The target is inositol monophosphatase from Bartonella washoeensis.

Target sequence: MIENNKKKQYLHLVFGGELKNLNSNQFRNPDDLDVVGIFADYQSAHEAWQAKAQSSVDNALQRYYIVDLHQFLDPETGDAE

Starting nanobody (VHH), numbered sequentially along the chain: QVQLQESGGGLVQAGGSLRLSCAASERTFRILAVGWFRQAPGREREFLAQILSRDGATYYAESVKDRTTISRDNAKNTVYLEMNNLNADDTGIYFCAALVLKGNRISGFSLYWGQGTQVTVSS

In silico complex, binder last:
């Protein structure tokens, strides 16, 4: 992942939460979200995500995500995907 | 909505230190994390440090981690940034930002930005 120092401005949010059901894009209780961290380095984000995803494998509704927050640093491209 | 007020900027001598504050007023949204960023003239906004609301864990950009500390005072709802050994490259506008989730959907994550505080490092 190391390209050059300018790209270390990318931010990766790792978080998880329990969905309302398997077909939902809504959390059951947003107050219970597990915000793991915001990482400047994708490898660190991926390792954190992987550890959390593995620890929650017995709950199909508990999902973990990596969201690229660099879009939030530019108001013109601030939508998260 | 979340409103953020940065303070503590100004003129600082090279080799000196800065200590910035980010006070949050918020009644309807949970702040999940607070980060500090800066922008020098003609450059893109740069991440510096973050602190998580749940457990206070901190993360720093590699370029500044050896001289930077982020901390939180829960009683004052305020996050601080301290940076030592300043040089001319540290001149810029410093912003705090709060990560919030609006609603209960994955697409509801947003960053709310303060207005920024100017830091100028003189030699």
């Amino acid at each position: 992942m190391i390209e050059n120092n300018k790209k270390k401005q990318y931010l990766h949010l790792v978080f998880g939460g329990e969905l309302k059901n398997l077909n939902s894009n809504q959390f059951r209780n947003p107050d219970d979200l597990d915000v793991v961290g915001i990482f400047a380095d994708y490898q660190s984000a991926h390792e954190a995500w992987q550890a959390k995803a593995q620890s929650s494998v017995d709950n199909a509704l508990q999902r973990y995500y990596i969201v690229d927050l660099h879009q939030f640093l530019d108001p013109e491209t601030g939508d998260a995907e | 909505q979340v409103q953020l007020q940065e303070s503590g900027g100004g003129l600082v001598q090279a080799g000196g230190s800065l200590r910035l504050s980010c006070a949050a007023s918020e009644r309807t949204f949970r702040i999940l994390a607070v980060g500090w960023f800066r922008q020098a003239p003609g450059r893109e906004r740069e991440f510096l440090a973050q602190i998580l609301s749940r457990d206070g864990a901190t993360y720093y950009a590699e370029s500044v981690k050896d001289r930077t500390t982020i901390s939180r005072d829960n009683a004052k709802n305020t996050v601080y940034l301290e940076m030592n050994n300043l040089n001319a490259d540290d001149t810029g506008i410093y912003f705090c930002a709060a990560l919030v989730l609006k609603g209960n959907r994955i697409s509801g994550f947003s960053l709310y930005w303060g207005q920024g505080t100017q830091v100028t490092v003189s030699s």

All structures and binding effects described here are computed predictions, not laboratory measurements.

## Mutant 1

The binder is changed by Leu52→His in CDR2 and Ile106→Leu in CDR3. Leu52 rests against target Val35 and Gly37, and Ile106 against target Phe15, Phe27 and Tyr65. No net effect on binding is predicted, and the starting design remains the baseline. His52 touches target Val35 and Val36 and hydrogen-bonds to the Val35 backbone. Leu106 keeps the same aromatic partners, which seem to accept either aliphatic isomer.

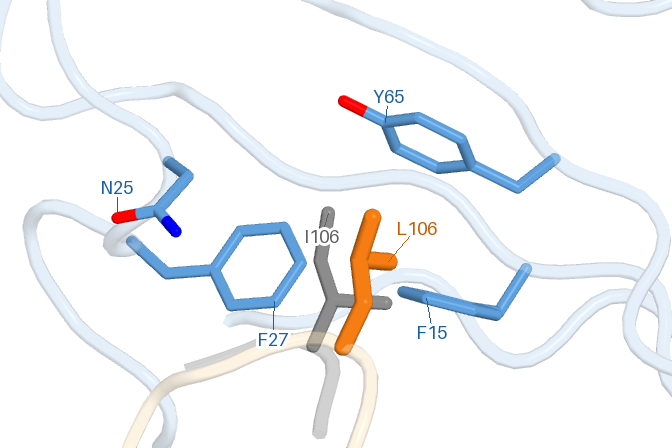
Ile106→Leu beside target Phe15, Asn25, Phe27 and Tyr65, with the old side chain gray, the new one orange and target residues blue. Here and below, any dashes link polar atoms that lie close in one sampled model; the text follows the consensus of the predictions, so the two can differ.

## Mutant 2

Arg30→Glu replaces a CDR1 residue salt-bridged to target Asp31, and Ser110→Tyr a CDR3 residue without stable contacts. Applied to the baseline, the pair favors predicted binding and is carried forward. Tyr110 meets target Gln71, while binder Leu111 leaves target Phe72. Glu30 puts like charges together, but binder Arg54 now hydrogen-bonds to the backbone of target Pro30 and Asp31, which may compensate.

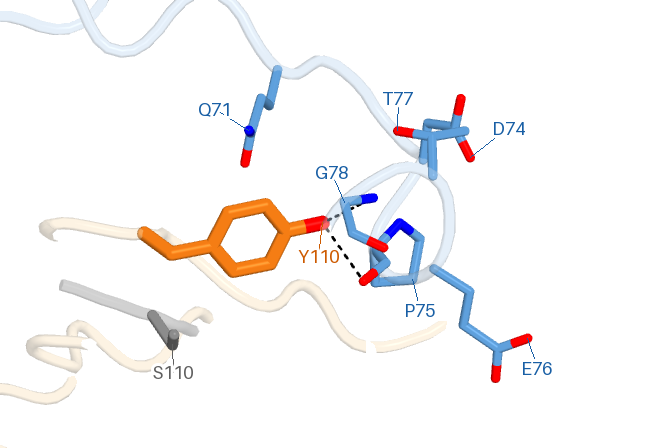
Ser110→Tyr near target Gln71 and Asp74 to Gly78.

## Mutant 3

Tyr110→Ser removes the ring lying against target Gln71. The mutant shows essentially unchanged predicted binding, and Tyr110 stays. Ser110 only grazes target Phe72, which binder Leu111 contacts again. The tyrosine thus appears dispensable, pointing indirectly to Arg30→Glu as the source of the previous gain.

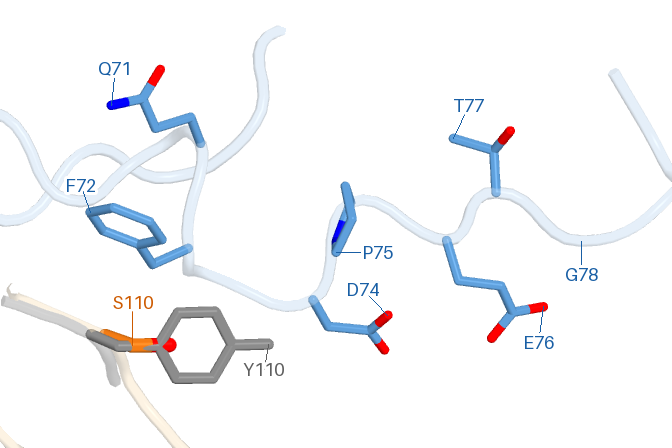
Tyr110→Ser near target Gln71, Phe72 and Asp74 to Gly78.

## Mutant 4

The edits are Arg54→His, Leu101→Arg, Asn104→Met and Arg105→Ser. Arg54 hydrogen-bonds to the backbone of target Pro30, Asp31 and Leu33. In CDR3, Leu101 touches target Phe27, Asn104 bonds to the Phe27 backbone, and Arg105 bonds to target Asn25. For this mutant, modelled binding deteriorates, and the baseline is kept. The complex cannot be placed reliably. Disturbing so much of the hold on one target loop may be responsible, but no edit can be singled out.

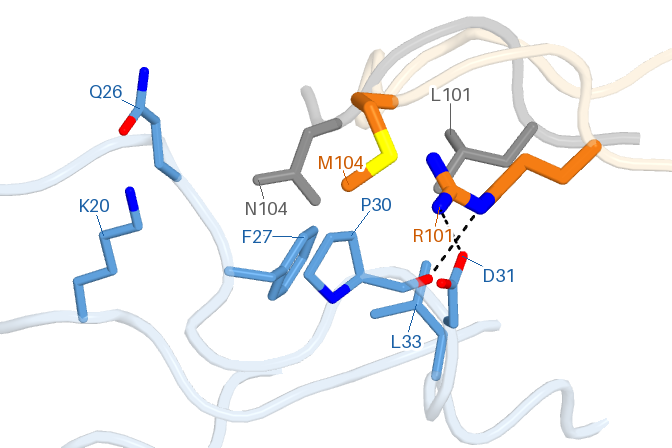
Asn104→Met and Leu101→Arg near target Lys20, Gln26, Phe27, Pro30, Asp31 and Leu33.

## Mutant 5

Leu52→Tyr and Tyr110→Asn alter residues touching target Val35 and Gln71, respectively. Together they are predicted to impair binding severely and are dropped. No dependable binding mode emerges. Since position 110 tolerates serine, the likelier cause is Tyr52 crowding the target strand.

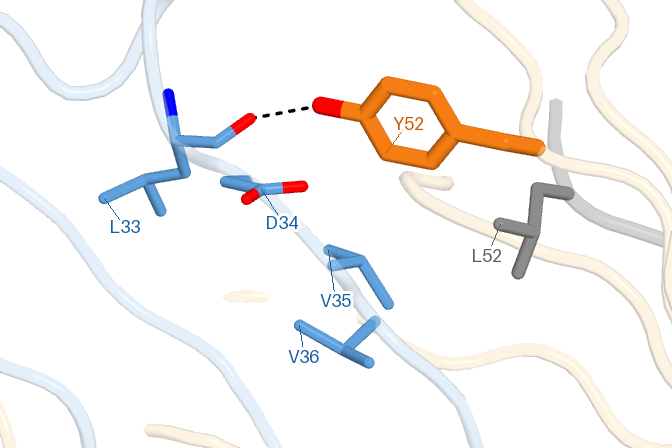
Leu52→Tyr beside target Leu33, Asp34, Val35 and Val36.

## Mutant 6

CDR3 is changed by Phe109→Met and Tyr112→Phe. Phe109 sits against target Leu13, Phe15 and Phe27, whereas Tyr112 only brushes target Glu81. The predicted result is impairment, so the baseline stands. The binder's position becomes uncertain. Flexible methionine may cover the hydrophobic patch less well than a ring, although the edits are not separated.

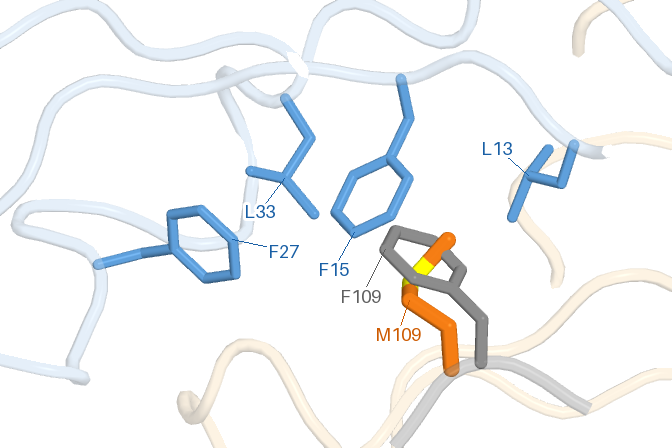
Phe109→Met among target Leu13, Phe15, Phe27 and Leu33.

## Mutant 7

This mutant combines Phe29→Asp, Leu101→Pro, Arg105→Leu and Tyr110→Ser. Phe29 in CDR1 has no lasting contact, Leu101 touches target Phe27, Arg105 engages target Asn25 and Gln26, and Tyr110 meets target Gln71. The combination strongly disfavors predicted binding and is discarded. No reliable complex is obtained. Ser110 is tolerated alone, so the other edits are suspect; proline, for instance, could distort CDR3.

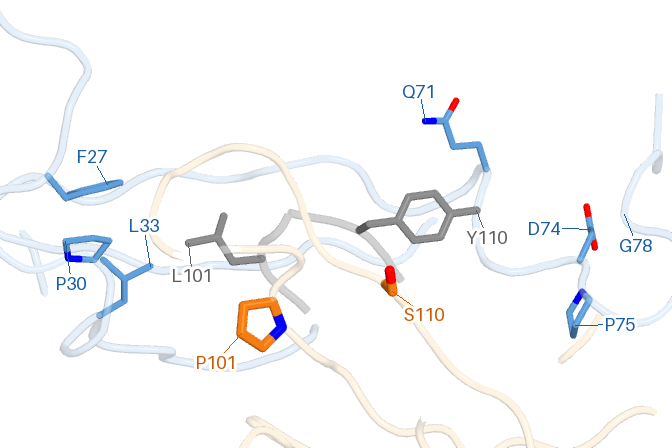
Tyr110→Ser and Leu101→Pro with target Phe27, Pro30, Leu33 and Gln71.

## Mutant 8

Arg54→Trp replaces the hydrogen-bond donor to the backbone of target Pro30, Asp31 and Leu33, and Tyr110→His changes the ring at target Gln71. The mutant shows greatly reduced predicted binding and is not retained. Its placement is unresolved. Tryptophan probably cannot reproduce arginine's reach and multiple donors along this acidic loop, though His110 may contribute.

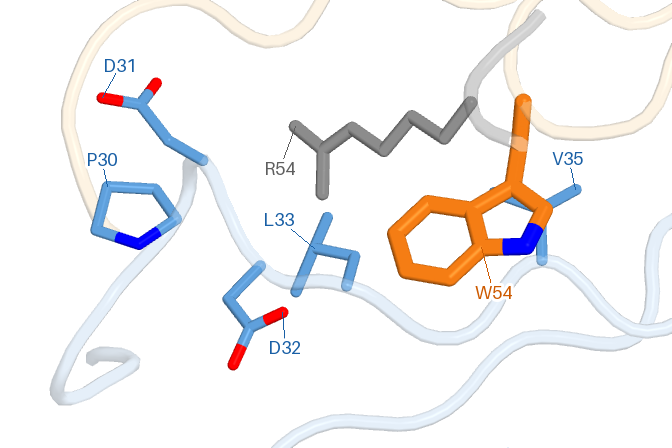
Arg54→Trp beside target Pro30, Asp31, Asp32, Leu33 and Val35.

## Mutant 9

Asn104→Met is tested alone. Asn104 contacts target Phe27 and Pro30 and bonds to the Phe27 backbone through both its side chain and its main chain. Modelled binding persists about unchanged, and Asn104 stays. Met104 keeps the main-chain bond and lies against target Lys20 and Pro30, perhaps offsetting the lost amide. The decline in mutant 4 therefore probably involves its other edits.

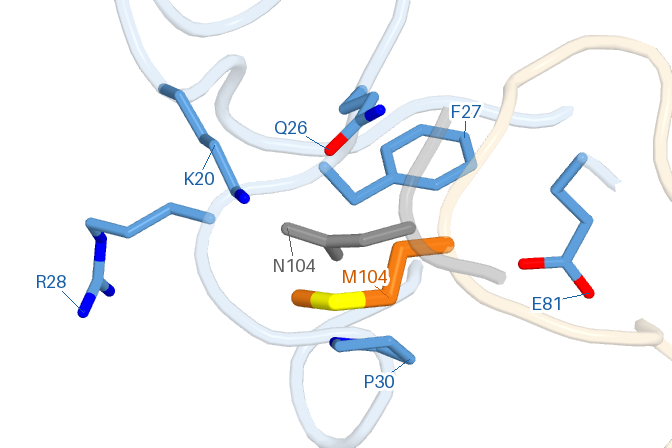
Asn104→Met near target Lys20, Gln26, Phe27, Arg28 and Pro30.

## Mutant 10

Tyr110→Met exchanges the ring at target Gln71 for a flexible chain. It is predicted to make little difference to binding, leaving the baseline in place. Met110 finds no consistent partner, binder Trp113 gains target Phe72, and binder Ile106 loses target Asn25. The Gln71 contact again seems to matter little.

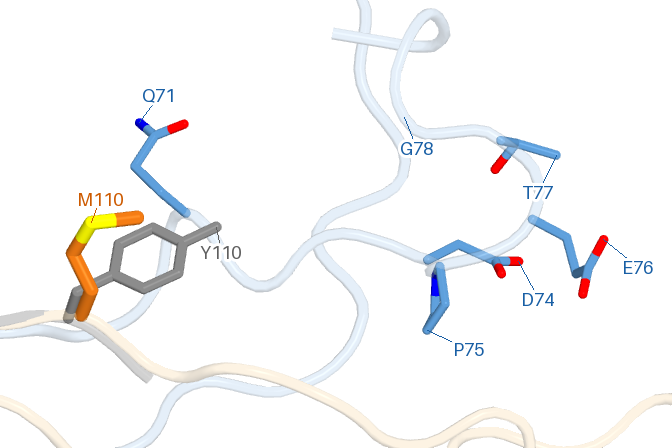
Tyr110→Met near target Gln71 and Asp74 to Gly78.

## Mutant 11

The binder is changed by Phe109→Trp, at the residue facing target Leu13, Phe15 and Phe27. Enhanced binding is predicted, and this mutant becomes the baseline. Trp109 keeps Leu13 and Phe15 and trades Phe27 for target Leu33 and Val35, while binder Tyr110 reaches target Asp79. The larger ring probably fills the hydrophobic patch better. That seems to outweigh the loss of the Leu101 contact and Asn104 main-chain bond with target Phe27, and of the Arg105 bond to target Asn25.

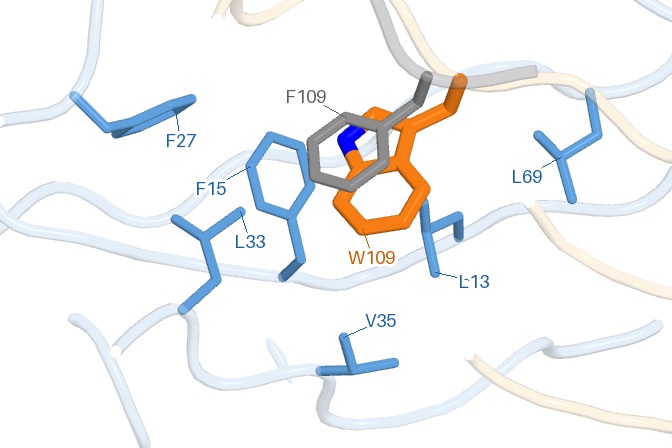
Phe109→Trp among target Leu13, Phe15, Phe27, Leu33, Val35 and Leu69.

## Mutant 12

Trp109→Ile replaces the indole spanning target Leu13, Phe15, Leu33 and Val35. Applied to the baseline, it sharply disfavors predicted binding, so Trp109 stays. The model no longer settles on a complex. Together with the methionine mutant, this suggests that the site needs a broad aromatic surface as well as hydrophobicity.

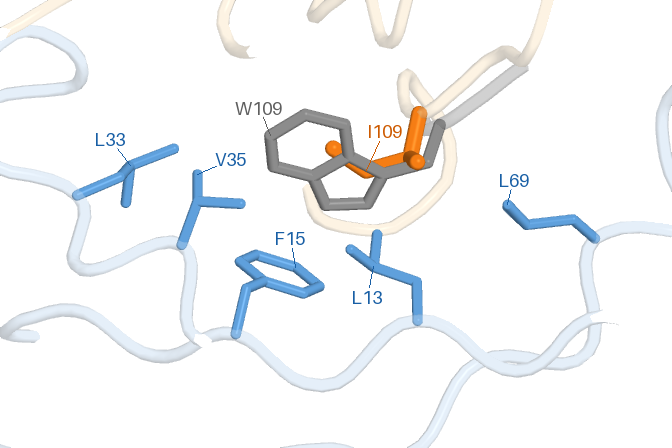
Trp109→Ile among target Leu13, Phe15, Leu33, Val35 and Leu69.

## Mutant 13

Leu52→Pro alters the contact with target Val35, and Ile106→Val shortens a residue touching target Asn25, Phe27 and Tyr65. The mutant shows reduced predicted binding and is set aside. Pro52 hardly reaches Val35, and Val106 stops resting against Asn25 but keeps a main-chain bond to it. The binder shifts, gaining contacts with target Gly37, Phe39 and Phe72 but losing others, including the Arg54 bond to target Pro30. The smaller side chains may seat it less snugly.

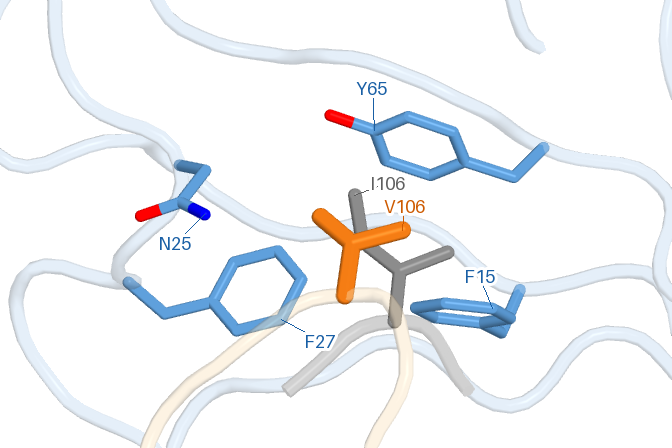
Ile106→Val beside target Phe15, Asn25, Phe27 and Tyr65.

## Mutant 14

The edits are Leu52→Phe, Leu99→Lys, Ile106→Asn and Tyr112→Thr. Leu52 touches target Val35, and Leu99 in CDR3 touches target Leu13, Ile38 and Leu69. Ile106 meets target Asn25, Phe27 and Tyr65, while Tyr112 skims target Leu73. Modelled binding deteriorates severely, and the baseline is kept. No trustworthy arrangement is found. Placing lysine and asparagine against hydrophobic surfaces is a plausible cause, as is crowding by Phe52.

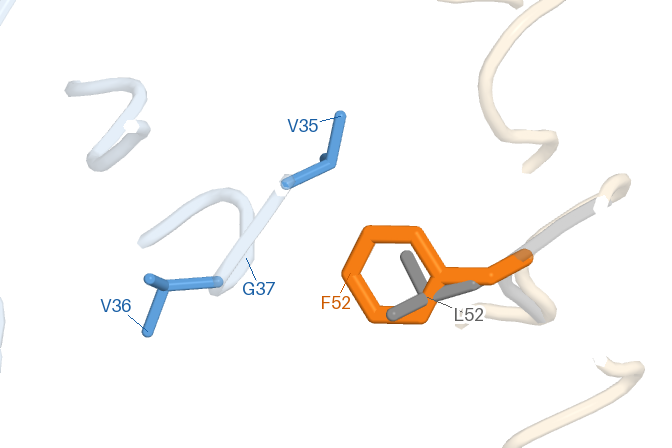
Leu52→Phe beside target Val35, Val36 and Gly37, with the mutant laid onto the baseline pose.

## Mutant 15

Arg54→Tyr replaces the CDR2 side chain bonded to the backbone of target Pro30 and Asp31. It is predicted to impair binding greatly and is dropped. The complex is poorly defined. This isolated edit suggests that the loop favors arginine's charge and hydrogen-bond donors over a ring, consistent with the histidine and tryptophan mutants.

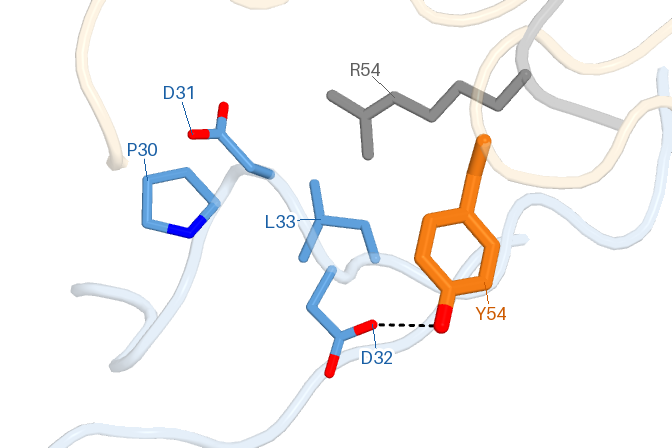
Arg54→Tyr beside target Pro30, Asp31, Asp32 and Leu33.

## Mutant 16

The binder is changed by Arg54→Ser, Arg105→Leu, Ile106→Tyr and Trp109→Asp. Arg54 bonds to target Pro30 and Asp31, and Arg105 lightly touches target Asn25 and Phe27. Ile106 meets those two and target Tyr65, while Trp109 covers target Leu13, Phe15, Leu33 and Val35. Severe impairment is predicted, and the baseline stands. The binder cannot be positioned with confidence. Losing either Arg54 or Trp109 could suffice, given the single edits at those positions.

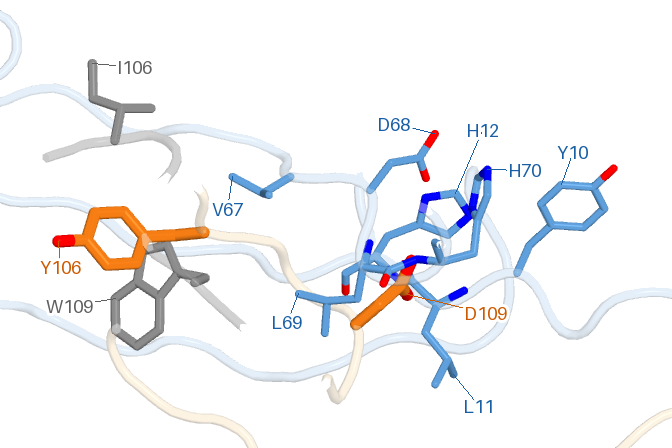
Ile106→Tyr and Trp109→Asp, laid onto the baseline pose, with target Tyr10 to His12 and Val67 to His70.

## Mutant 17

Leu32→Tyr alters a CDR1 residue with no persistent target contact in the baseline. The edit favors predicted binding and is carried forward. Tyr32 lies against target Val35 and hydrogen-bonds to the backbone of target Pro30, while binder Arg54 moves from Pro30 and Asp31 to target Asp32. Tyrosine probably suits this spot because it can bridge a hydrophobic strand and a polar loop.

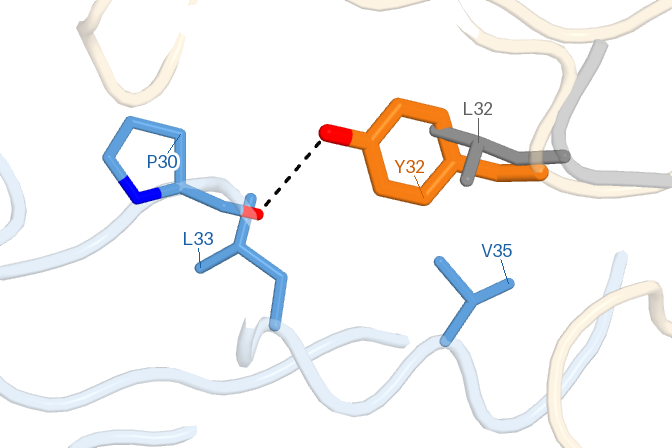
Leu32→Tyr beside target Pro30, Leu33 and Val35.

## Mutant 18

Glu30→Arg is combined with the CDR3 edits Lys102→Leu, Ser107→Gly and Gly108→Ala. Glu30 lies near the like-charged target Asp31, and the others have no regular contacts. The mutant shows improved predicted binding and becomes the baseline. Arg30 restores the salt bridge to Asp31 and also bonds to its backbone. Gly107 just reaches target Glu81, while Leu102 and Ala108 remain unengaged. Charge complementarity is a plausible reason, but Arg30 is not isolated, and its removal accompanied an earlier gain.

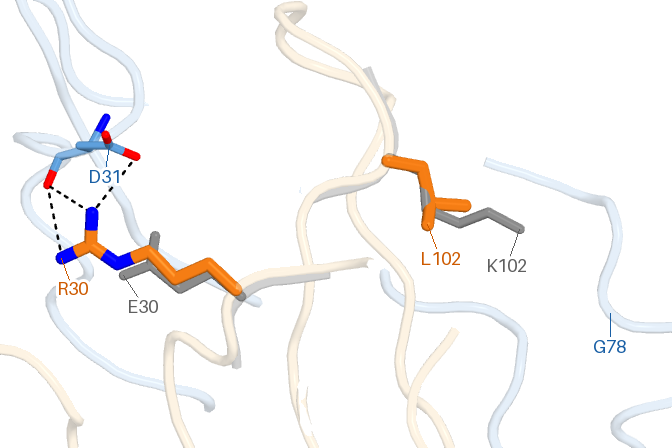
Glu30→Arg and Lys102→Leu with target Asp31 and Gly78.

## Final design and target preferences

Mutant 18 is the best design overall, with a confidently modelled interface and far better predicted binding than the start. It retains Leu32→Tyr, Lys102→Leu, Ser107→Gly, Gly108→Ala, Phe109→Trp and Ser110→Tyr.

Final sequence: QVQLQESGGGLVQAGGSLRLSCAASERTFRIYAVGWFRQAPGREREFLAQILSRDGATYYAESVKDRTTISRDNAKNTVYLEMNNLNADDTGIYFCAALVLLGNRIGAWYLYWGQGTQVTVSS

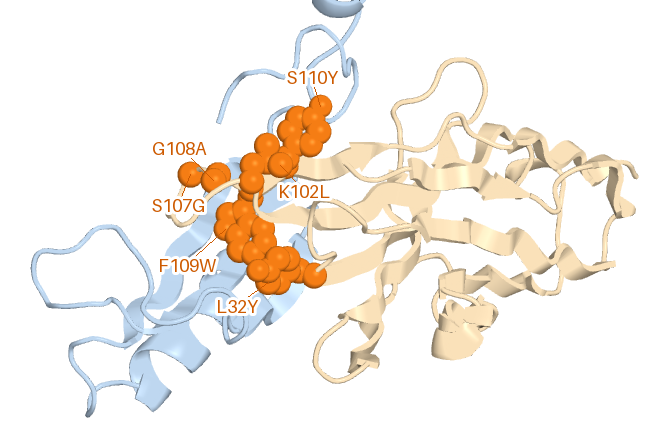
The final complex, with the target pale blue, the binder pale orange and side chains that differ from the start as orange spheres.

The predictions favor a large aromatic residue, best tryptophan, at binder position 109, over target Leu13, Phe15, Leu33 and Val35. Aliphatic residues flank it: Leu99 against target Leu13 and Ile38, and isoleucine or leucine at 106 against target Phe15, Phe27 and Tyr65. Along the target loop from Pro30 to Leu33, they favor hydrogen-bond donors, namely Arg54 and Tyr32. Arg30 complements target Asp31, although its benefit may depend on context.

Binder Gln50 bonds to the backbone of target Ile38, and framework Phe37, Arg45 and Trp113 gather around target Phe72, but none of these is tested by an edit. Binder positions 104 and 110 tolerate some variation, and 52 accepts leucine or histidine.

The clearest things to avoid are a smaller, nonaromatic residue at 109 and an aromatic replacement for Arg54. On the weaker evidence of combined edits, the predictions also disfavor phenylalanine, tyrosine or proline at 52 and charged or polar side chains at 99 and 106.